Side chains at a nanobody interface with RsfS

The target is the ribosomal silencing factor RsfS, a protein that keeps ribosomal subunits from joining.

Target sequence: MTTEAQVIKTQLPNPPPSVPALLASVHAALEELKAKDAVEIDVRGKSSVADYLVIASGTSTRHVKSIGDEVVRFAKDLGVMPLGVEGEREAEWVLVDLGDVIVHVMLPRVREFYALERLWTVGDQPPSSADGEQQEAG

Starting nanobody: QVQLVQSGGGLVQAGGSLRLSCAASVRLASIRSMGWYRQAPGKQRELVADINLGGRTNYADSGKGRFTISRDNAKNTVYLQMNRLKPEDTAVYYCHAELMPRPGGEAWGQGTQVTVSS

Folding the sequences together gives this model.
Amino acid sequence: MTTEAQVIKTQLPNPPPSVPALLASVHAALEELKAKDAVEIDVRGKSSVADYLVIASGTSTRHVKSIGDEVVRFAKDLGVMPLGVEGEREAEWVLVDLGDVIVHVMLPRVREFYALERLWTVGDQPPSSADGEQQEAG
Amino acid sequence: QVQLVQSGGGLVQAGGSLRLSCAASVRLASIRSMGWYRQAPGKQRELVADINLGGRTNYADSGKGRFTISRDNAKNTVYLQMNRLKPEDTAVYYCHAELMPRPGGEAWGQGTQVTVSS
Repeated sequence: MTTEAQVIKTQLPNPPPSVPALLASVHAALEELKAKDAVEIDVRGKSSVADYLVIASGTSTRHVKSIGDEVVRFAKDLGVMPLGVEGEREAEWVLVDLGDVIVHVMLPRVREFYALERLWTVGDQPPSSADGEQQEAG
Repeated sequence: QVQLVQSGGGLVQAGGSLRLSCAASVRLASIRSMGWYRQAPGKQRELVADINLGGRTNYADSGKGRFTISRDNAKNTVYLQMNRLKPEDTAVYYCHAELMPRPGGEAWGQGTQVTVSS
């Protein structure tokens, strides 16, 4: 009854990998090189060119560069060619643009200063408590 | 290496409108914020408006309520719509981008003249 001819996926590796597969590849690369504090942020619908951001830290510029290289290598093994890789020379912050996923690997001090995560949480941020919170209404 | 190419600008009567465009040579995913500064003769360059990677906009008081910044990710382009222009808006407008992943990295466009006659 069930004809498994089904194998709709016997095929080709030519179709682009799914976003979940790409995310899994990214996280595997981060874990392989022991990147620290990896977070994944869903940015769909927020005026972005990607679906997800993945942000992680390395403990030195050499570690940051190695993590970025590994992310690139794992993506290529999955059949995804990076659209861009930036920051490799100084390696305080490497950006790997995989299209649907953008990966940032940063030294902790750079990550803290730029606070990329906050750019994407505007709609989800608690209403300010800024501590800065400053504010007050007056 | 990032190039910002500006277009738009020109001469317009007071009360009129102009739209400035700034196209980046890279996907906007590599740009933390992008926007415009302006400089009138004899004055310091001042921020006019910017929009960050998450879509949040920031406007200087001088154009608030009259200027609108927006972004088209597919075209790697940011736009400044300027309405109800006044002679005081006459200046050279420079596109500016704060780049990622370089801390402190930035790029500037070539500048475009906006002249508002009374």

The site on RsfS spans a loop bearing Ser47 and Val49, strands presenting Glu86, Trp93, Leu95 and Asp97, and helical residues including Tyr114, Leu119 and Trp120. Numbering runs sequentially along each chain, without an antibody scheme. Every structure and every verdict on binding here comes from computation, not measurement. Each design is built from, and compared with, the best so far, called the working design. All substitutions are in the binder.

1. Weaker or stronger: the binder with A29S? Prediction: much weaker. Ala29, in CDR1, nestles against the target's Val49 and Ile102, whereas the serine variant cannot be placed reliably. A hydroxyl is probably unwelcome between these hydrocarbon side chains, which offer it no hydrogen bond. The starting nanobody remains the working design.

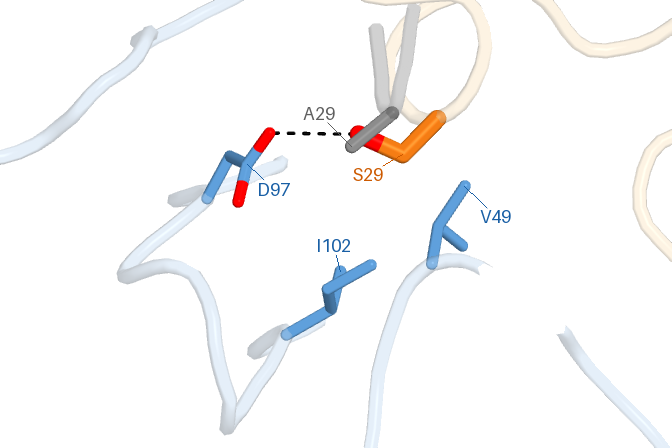
A29S beside Val49, Asp97 and Ile102, with the old side chain gray, the new one orange and target residues blue. The close-ups each come from a single predicted structure, whose polar contacts are dashed; only those that persist from model to model count as bonds in the text.

2. Is P103A likely to hurt the interaction? Prediction: yes, badly. Pro103, in CDR3, rests against the target's Tyr114, and with alanine no dependable binding mode emerges. Alanine offers the aromatic ring less surface and frees a backbone that proline restrains, so either change could matter. Pro103 stays.

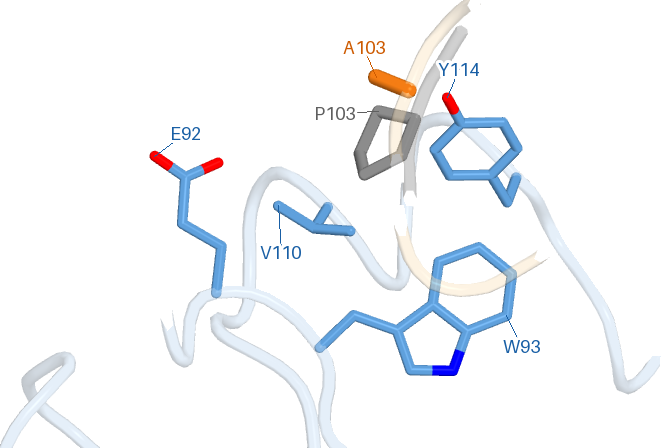
P103A with the target's Glu92, Trp93, Val110 and Tyr114.

3. Is S30G together with P101N a gain or a loss? Prediction: seemingly a large loss, with the complex left uncertain. Ser30, in CDR1, only grazes the target's Leu95, while Pro101, in CDR3, lies across Glu86, Gly87, Trp93, Val94 and Leu95. Giving up that broad contact looks costly, but this design cannot separate the two substitutions. Both are dropped.

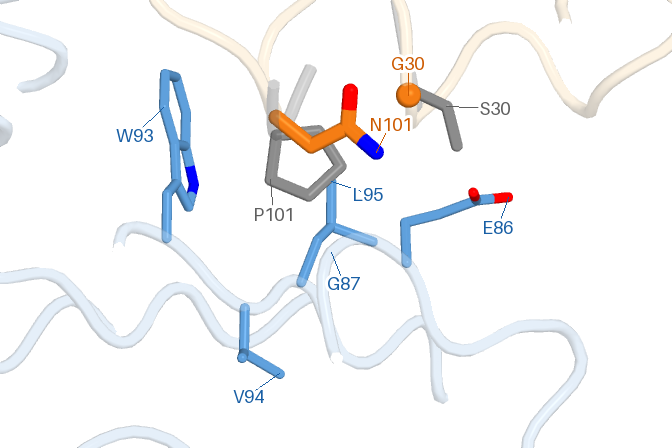
S30G and P101N near the target's Glu86, Gly87, Trp93 and Leu95.

4. Weaker or stronger: the binder with S30D and R56K? Prediction: far weaker, with no trustworthy placement. Both original residues make marginal contacts, Ser30 with the target's Leu95 and Arg56, in CDR2, with its Gln125. Lysine preserves a positive charge, while aspartate adds a negative one near an acidic part of RsfS. Repulsion is plausible, though neither substitution is isolated, and neither is kept.

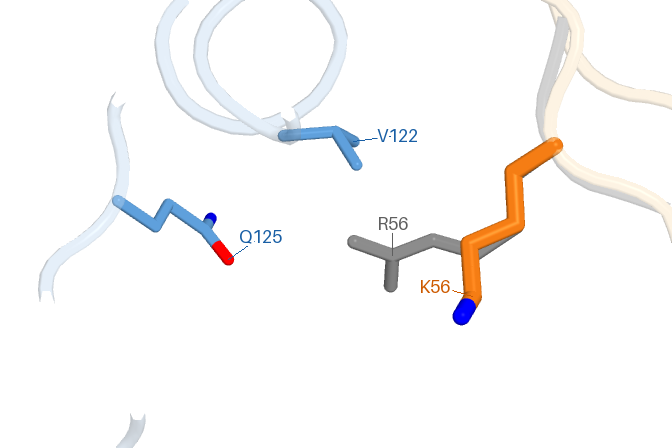
R56K near the target's Val122 and Gln125, with the variant overlaid on the earlier design's pose.

5. Would P103F harm binding? Prediction: yes, severely. Phenylalanine could in principle replace proline's contact with the target's Tyr114, yet the modelled complex is unreliable. With both a smaller and a larger replacement faring poorly, proline's particular shape or backbone restraint seems to matter. It stays again.

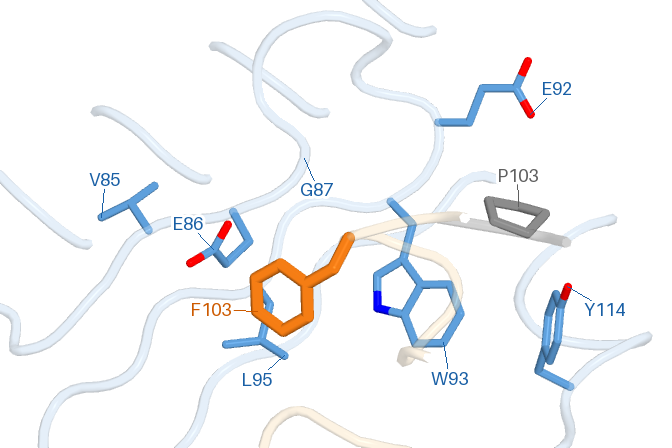
P103F, superposed on the earlier design's pose, among the target's Glu86, Trp93, Leu95 and Tyr114.

6. Does P101Y come out as a gain or a loss? Prediction: seemingly a loss. Tyrosine still meets the target's Glu86 and Gly87 but gives up proline's contacts with Trp93, Val94 and Leu95. The binder's Met100 also loses the target's Leu95, and its Leu53 loses Leu119. The larger ring apparently cannot settle where proline does, and it is not retained.

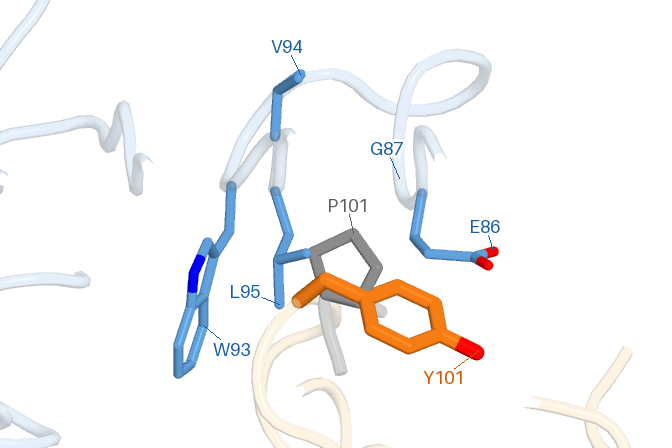
P101Y with the target's Glu86, Gly87, Trp93, Val94 and Leu95.

7. Weaker or stronger: the binder with E98I? Prediction: much weaker. Glu98, in CDR3, merely brushes the target's Tyr114, and the isoleucine variant finds no convincing position. So faint a contact does not explain the drop; glutamate may instead support the binder's own loop conformation. Glu98 stays.

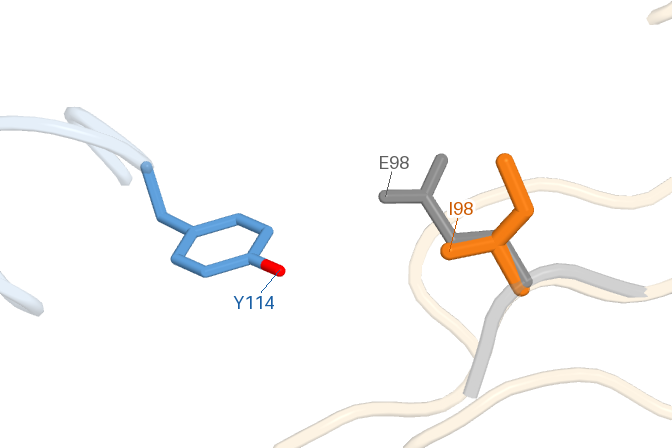
E98I near the target's Tyr114, shown on the earlier design's pose.

8. Is P101N on its own likely to hurt? Prediction: yes, greatly. Proline's fit against the target's strand surface, including Trp93 and Leu95, gives way to an uncertain complex. Alongside the tyrosine result, this suggests a need for a compact, rigid, nonpolar residue. P101N is discarded, and since it could account for design 3 by itself, S30G remains unjudged.

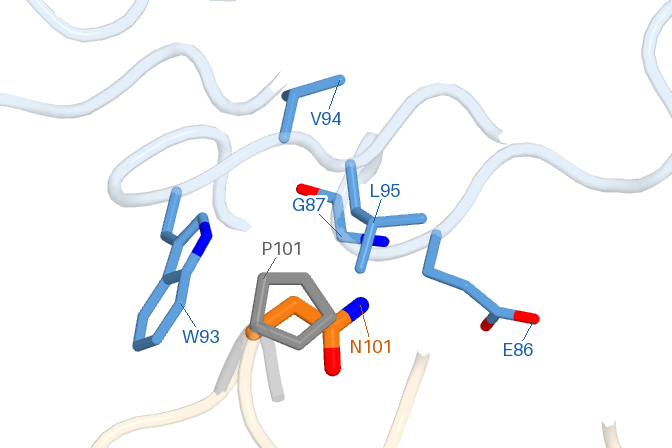
P101N with the target's Glu86, Gly87, Trp93, Val94 and Leu95.

9. Gain or loss for R32S? Prediction: seemingly a heavy loss. Arg32, in CDR1, donates a hydrogen bond to the backbone of the target's Tyr114, while the serine variant has no credible placement. A short polar side chain may leave this helical surface poorly covered, although the result does not show which property of arginine matters. Serine is not adopted.

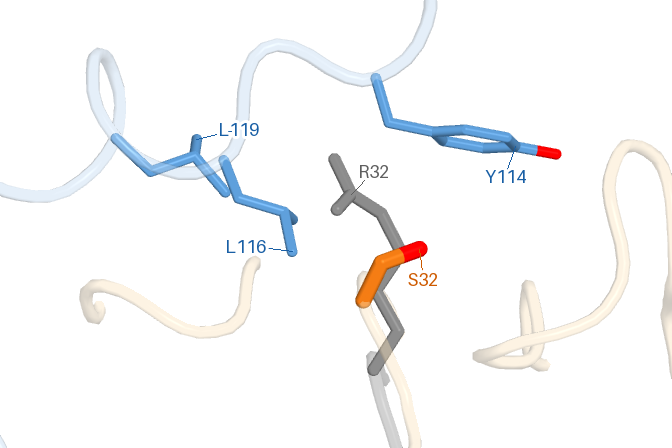
R32S facing the target's Tyr114, Leu116 and Leu119.

10. Weaker or stronger: the binder with E98V? Prediction: far weaker. Glutamate's light contact with the target's Tyr114 again gives way to an unresolved binding mode, and the contacts again supply no explanation. Valine and isoleucine are both nonpolar and branched near the backbone, and either feature might disturb CDR3. The working design is still the starting nanobody.

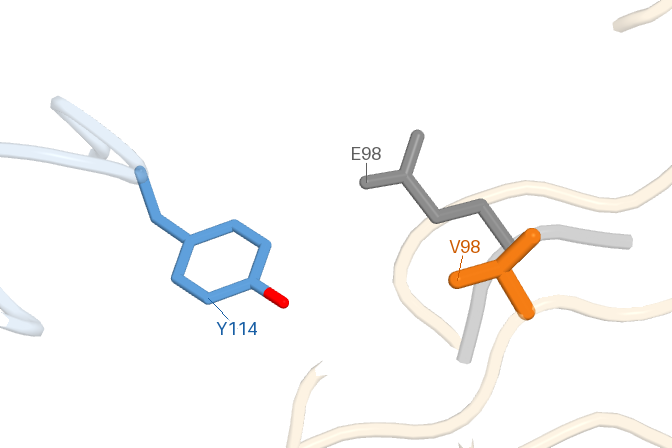
E98V beside the target's Tyr114.

11. Would S30R hurt the interaction? Prediction: no, it should help. Where serine hardly reaches the target's Leu95, arginine lies against it and forms a salt bridge with Glu86. The binder shifts, and its framework Asn73 gains a hydrogen bond to the backbone of the target's Ser48. Arginine seems to suit both neighbors, offering a hydrocarbon stem to leucine and a positive tip to glutamate. This becomes the working design.

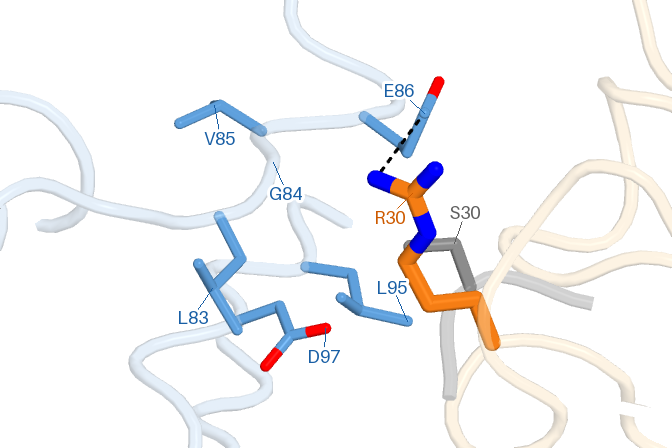
S30R with the target's Leu83, Glu86, Leu95 and Asp97.

12. Is R30F with P101F a gain or a loss? Prediction: seemingly a large loss. Phe30 contacts the target's Gly84, Glu86, Leu95 and Asp97 but cannot form the salt bridge. Phe101, like tyrosine before it, keeps Glu86 and Gly87 while losing Trp93 and Leu95. As the binder moves, its Met100 and Pro103 gain contacts, but its Arg32 and Leu53 leave the target's Leu119, and its Arg27 loses a hydrogen bond to the Gly99 backbone. Either substitution could be responsible, and both are set aside.

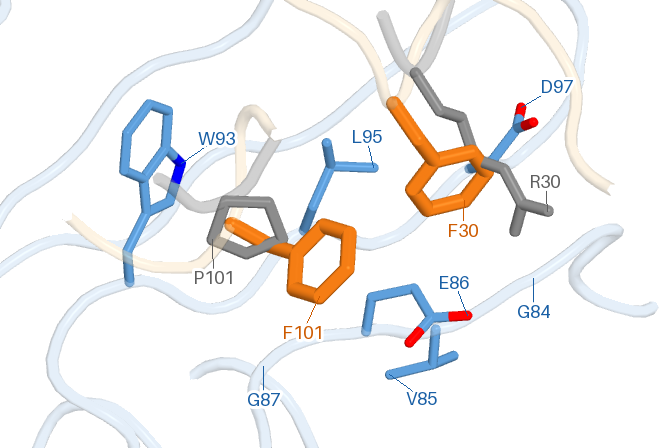
R30F and P101F among the target's Glu86, Gly87, Trp93, Leu95 and Asp97.

13. Weaker or stronger: the binder with R32L? Prediction: stronger. Arginine's hydrogen bond to the target's Tyr114 backbone and its packing against Leu119 are exchanged for light contacts with Leu116 and Leu119, and the binder repositions. These contacts alone hardly explain the gain. Still, the hydrogen bond appears dispensable, at least with Arg30 present, and leucine may supply nonpolar bulk that serine lacks. R32L joins S30R in the working design.

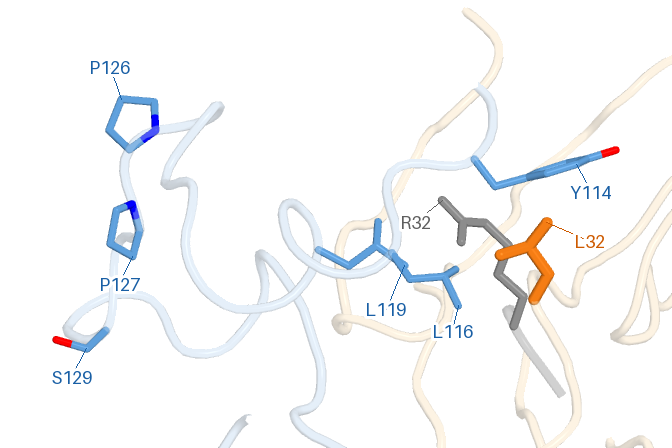
R32L with the target's Tyr114, Leu116 and Leu119.

14. Is R56N likely to hurt binding? Prediction: no, it probably stays about the same. Arginine skims the target's Asp124 and Gln125, and asparagine skims Leu119 and Gln135, while the binder's framework Arg71 gains packing against the target's Ser47. Position 56 seems too peripheral for this exchange to matter much. The working design is unchanged.

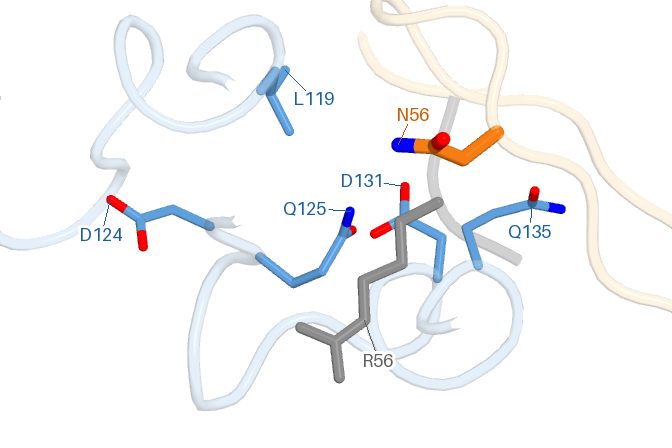
R56N near the target's Leu119, Asp124, Gln125 and Gln135.

15. Gain or loss for R56N combined with R102S? Prediction: seemingly a gain. Asn56 again only brushes the target's Leu119. In CDR3, Ser102 keeps arginine's contacts with the target's Trp93 and Tyr114 and adds a hydrogen bond to Tyr114. The binder's Pro101 gains contact with the target's Leu95, and its Pro103 with Glu90. Because R56N alone changes little, R102S probably drives the improvement, perhaps by letting the loop sit closer. Both are carried forward.

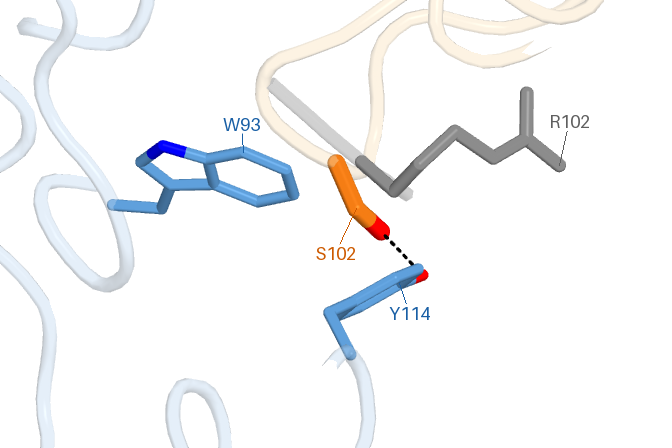
R102S with the target's Trp93 and Tyr114.

The best design overall carries S30R, R32L, R56N and R102S. Its modelled interface is confident, and it is predicted to bind far better than the starting nanobody.

Final sequence: QVQLVQSGGGLVQAGGSLRLSCAASVRLARILSMGWYRQAPGKQRELVADINLGGNTNYADSGKGRFTISRDNAKNTVYLQMNRLKPEDTAVYYCHAELMPSPGGEAWGQGTQVTVSS

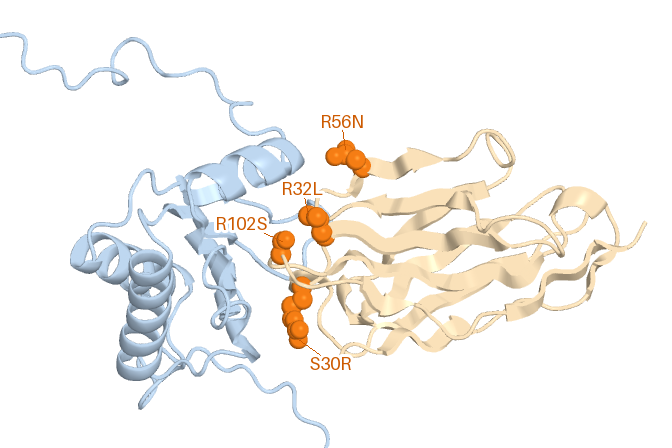
The whole final complex, with the target pale blue, the binder pale orange and side chains that differ from the start as orange spheres.

What does RsfS want from a binder? In CDR1, the predictions favor a small nonpolar Ala29 against the target's Val49, a long positive Arg30 paired with Glu86, and a hydrophobic Leu32, which ends up against Tyr114. In CDR3, they favor compact Pro101 over the target's Trp93 and Leu95, a small hydrogen-bonding Ser102 beside Tyr114, and the retention of Pro103 and Glu98. Position 56 accepts arginine or asparagine.

Other modelled contacts are never tested by substitution. The binder's Arg27 forms a salt bridge with the target's Asp97, its Leu53 covers Leu119 and Trp120, and its Met100 meets Trp93, Leu95 and His104. Its framework Arg71 and Asn73 hydrogen-bond to the backbone of the target's Ser47 loop.

The predictions argue against serine at binder positions 29 or 32, branched nonpolar residues at 98, asparagine or an aromatic ring at 101, and alanine or phenylalanine at 103. On this surface, they favor close fit and a well-placed charge over sheer size.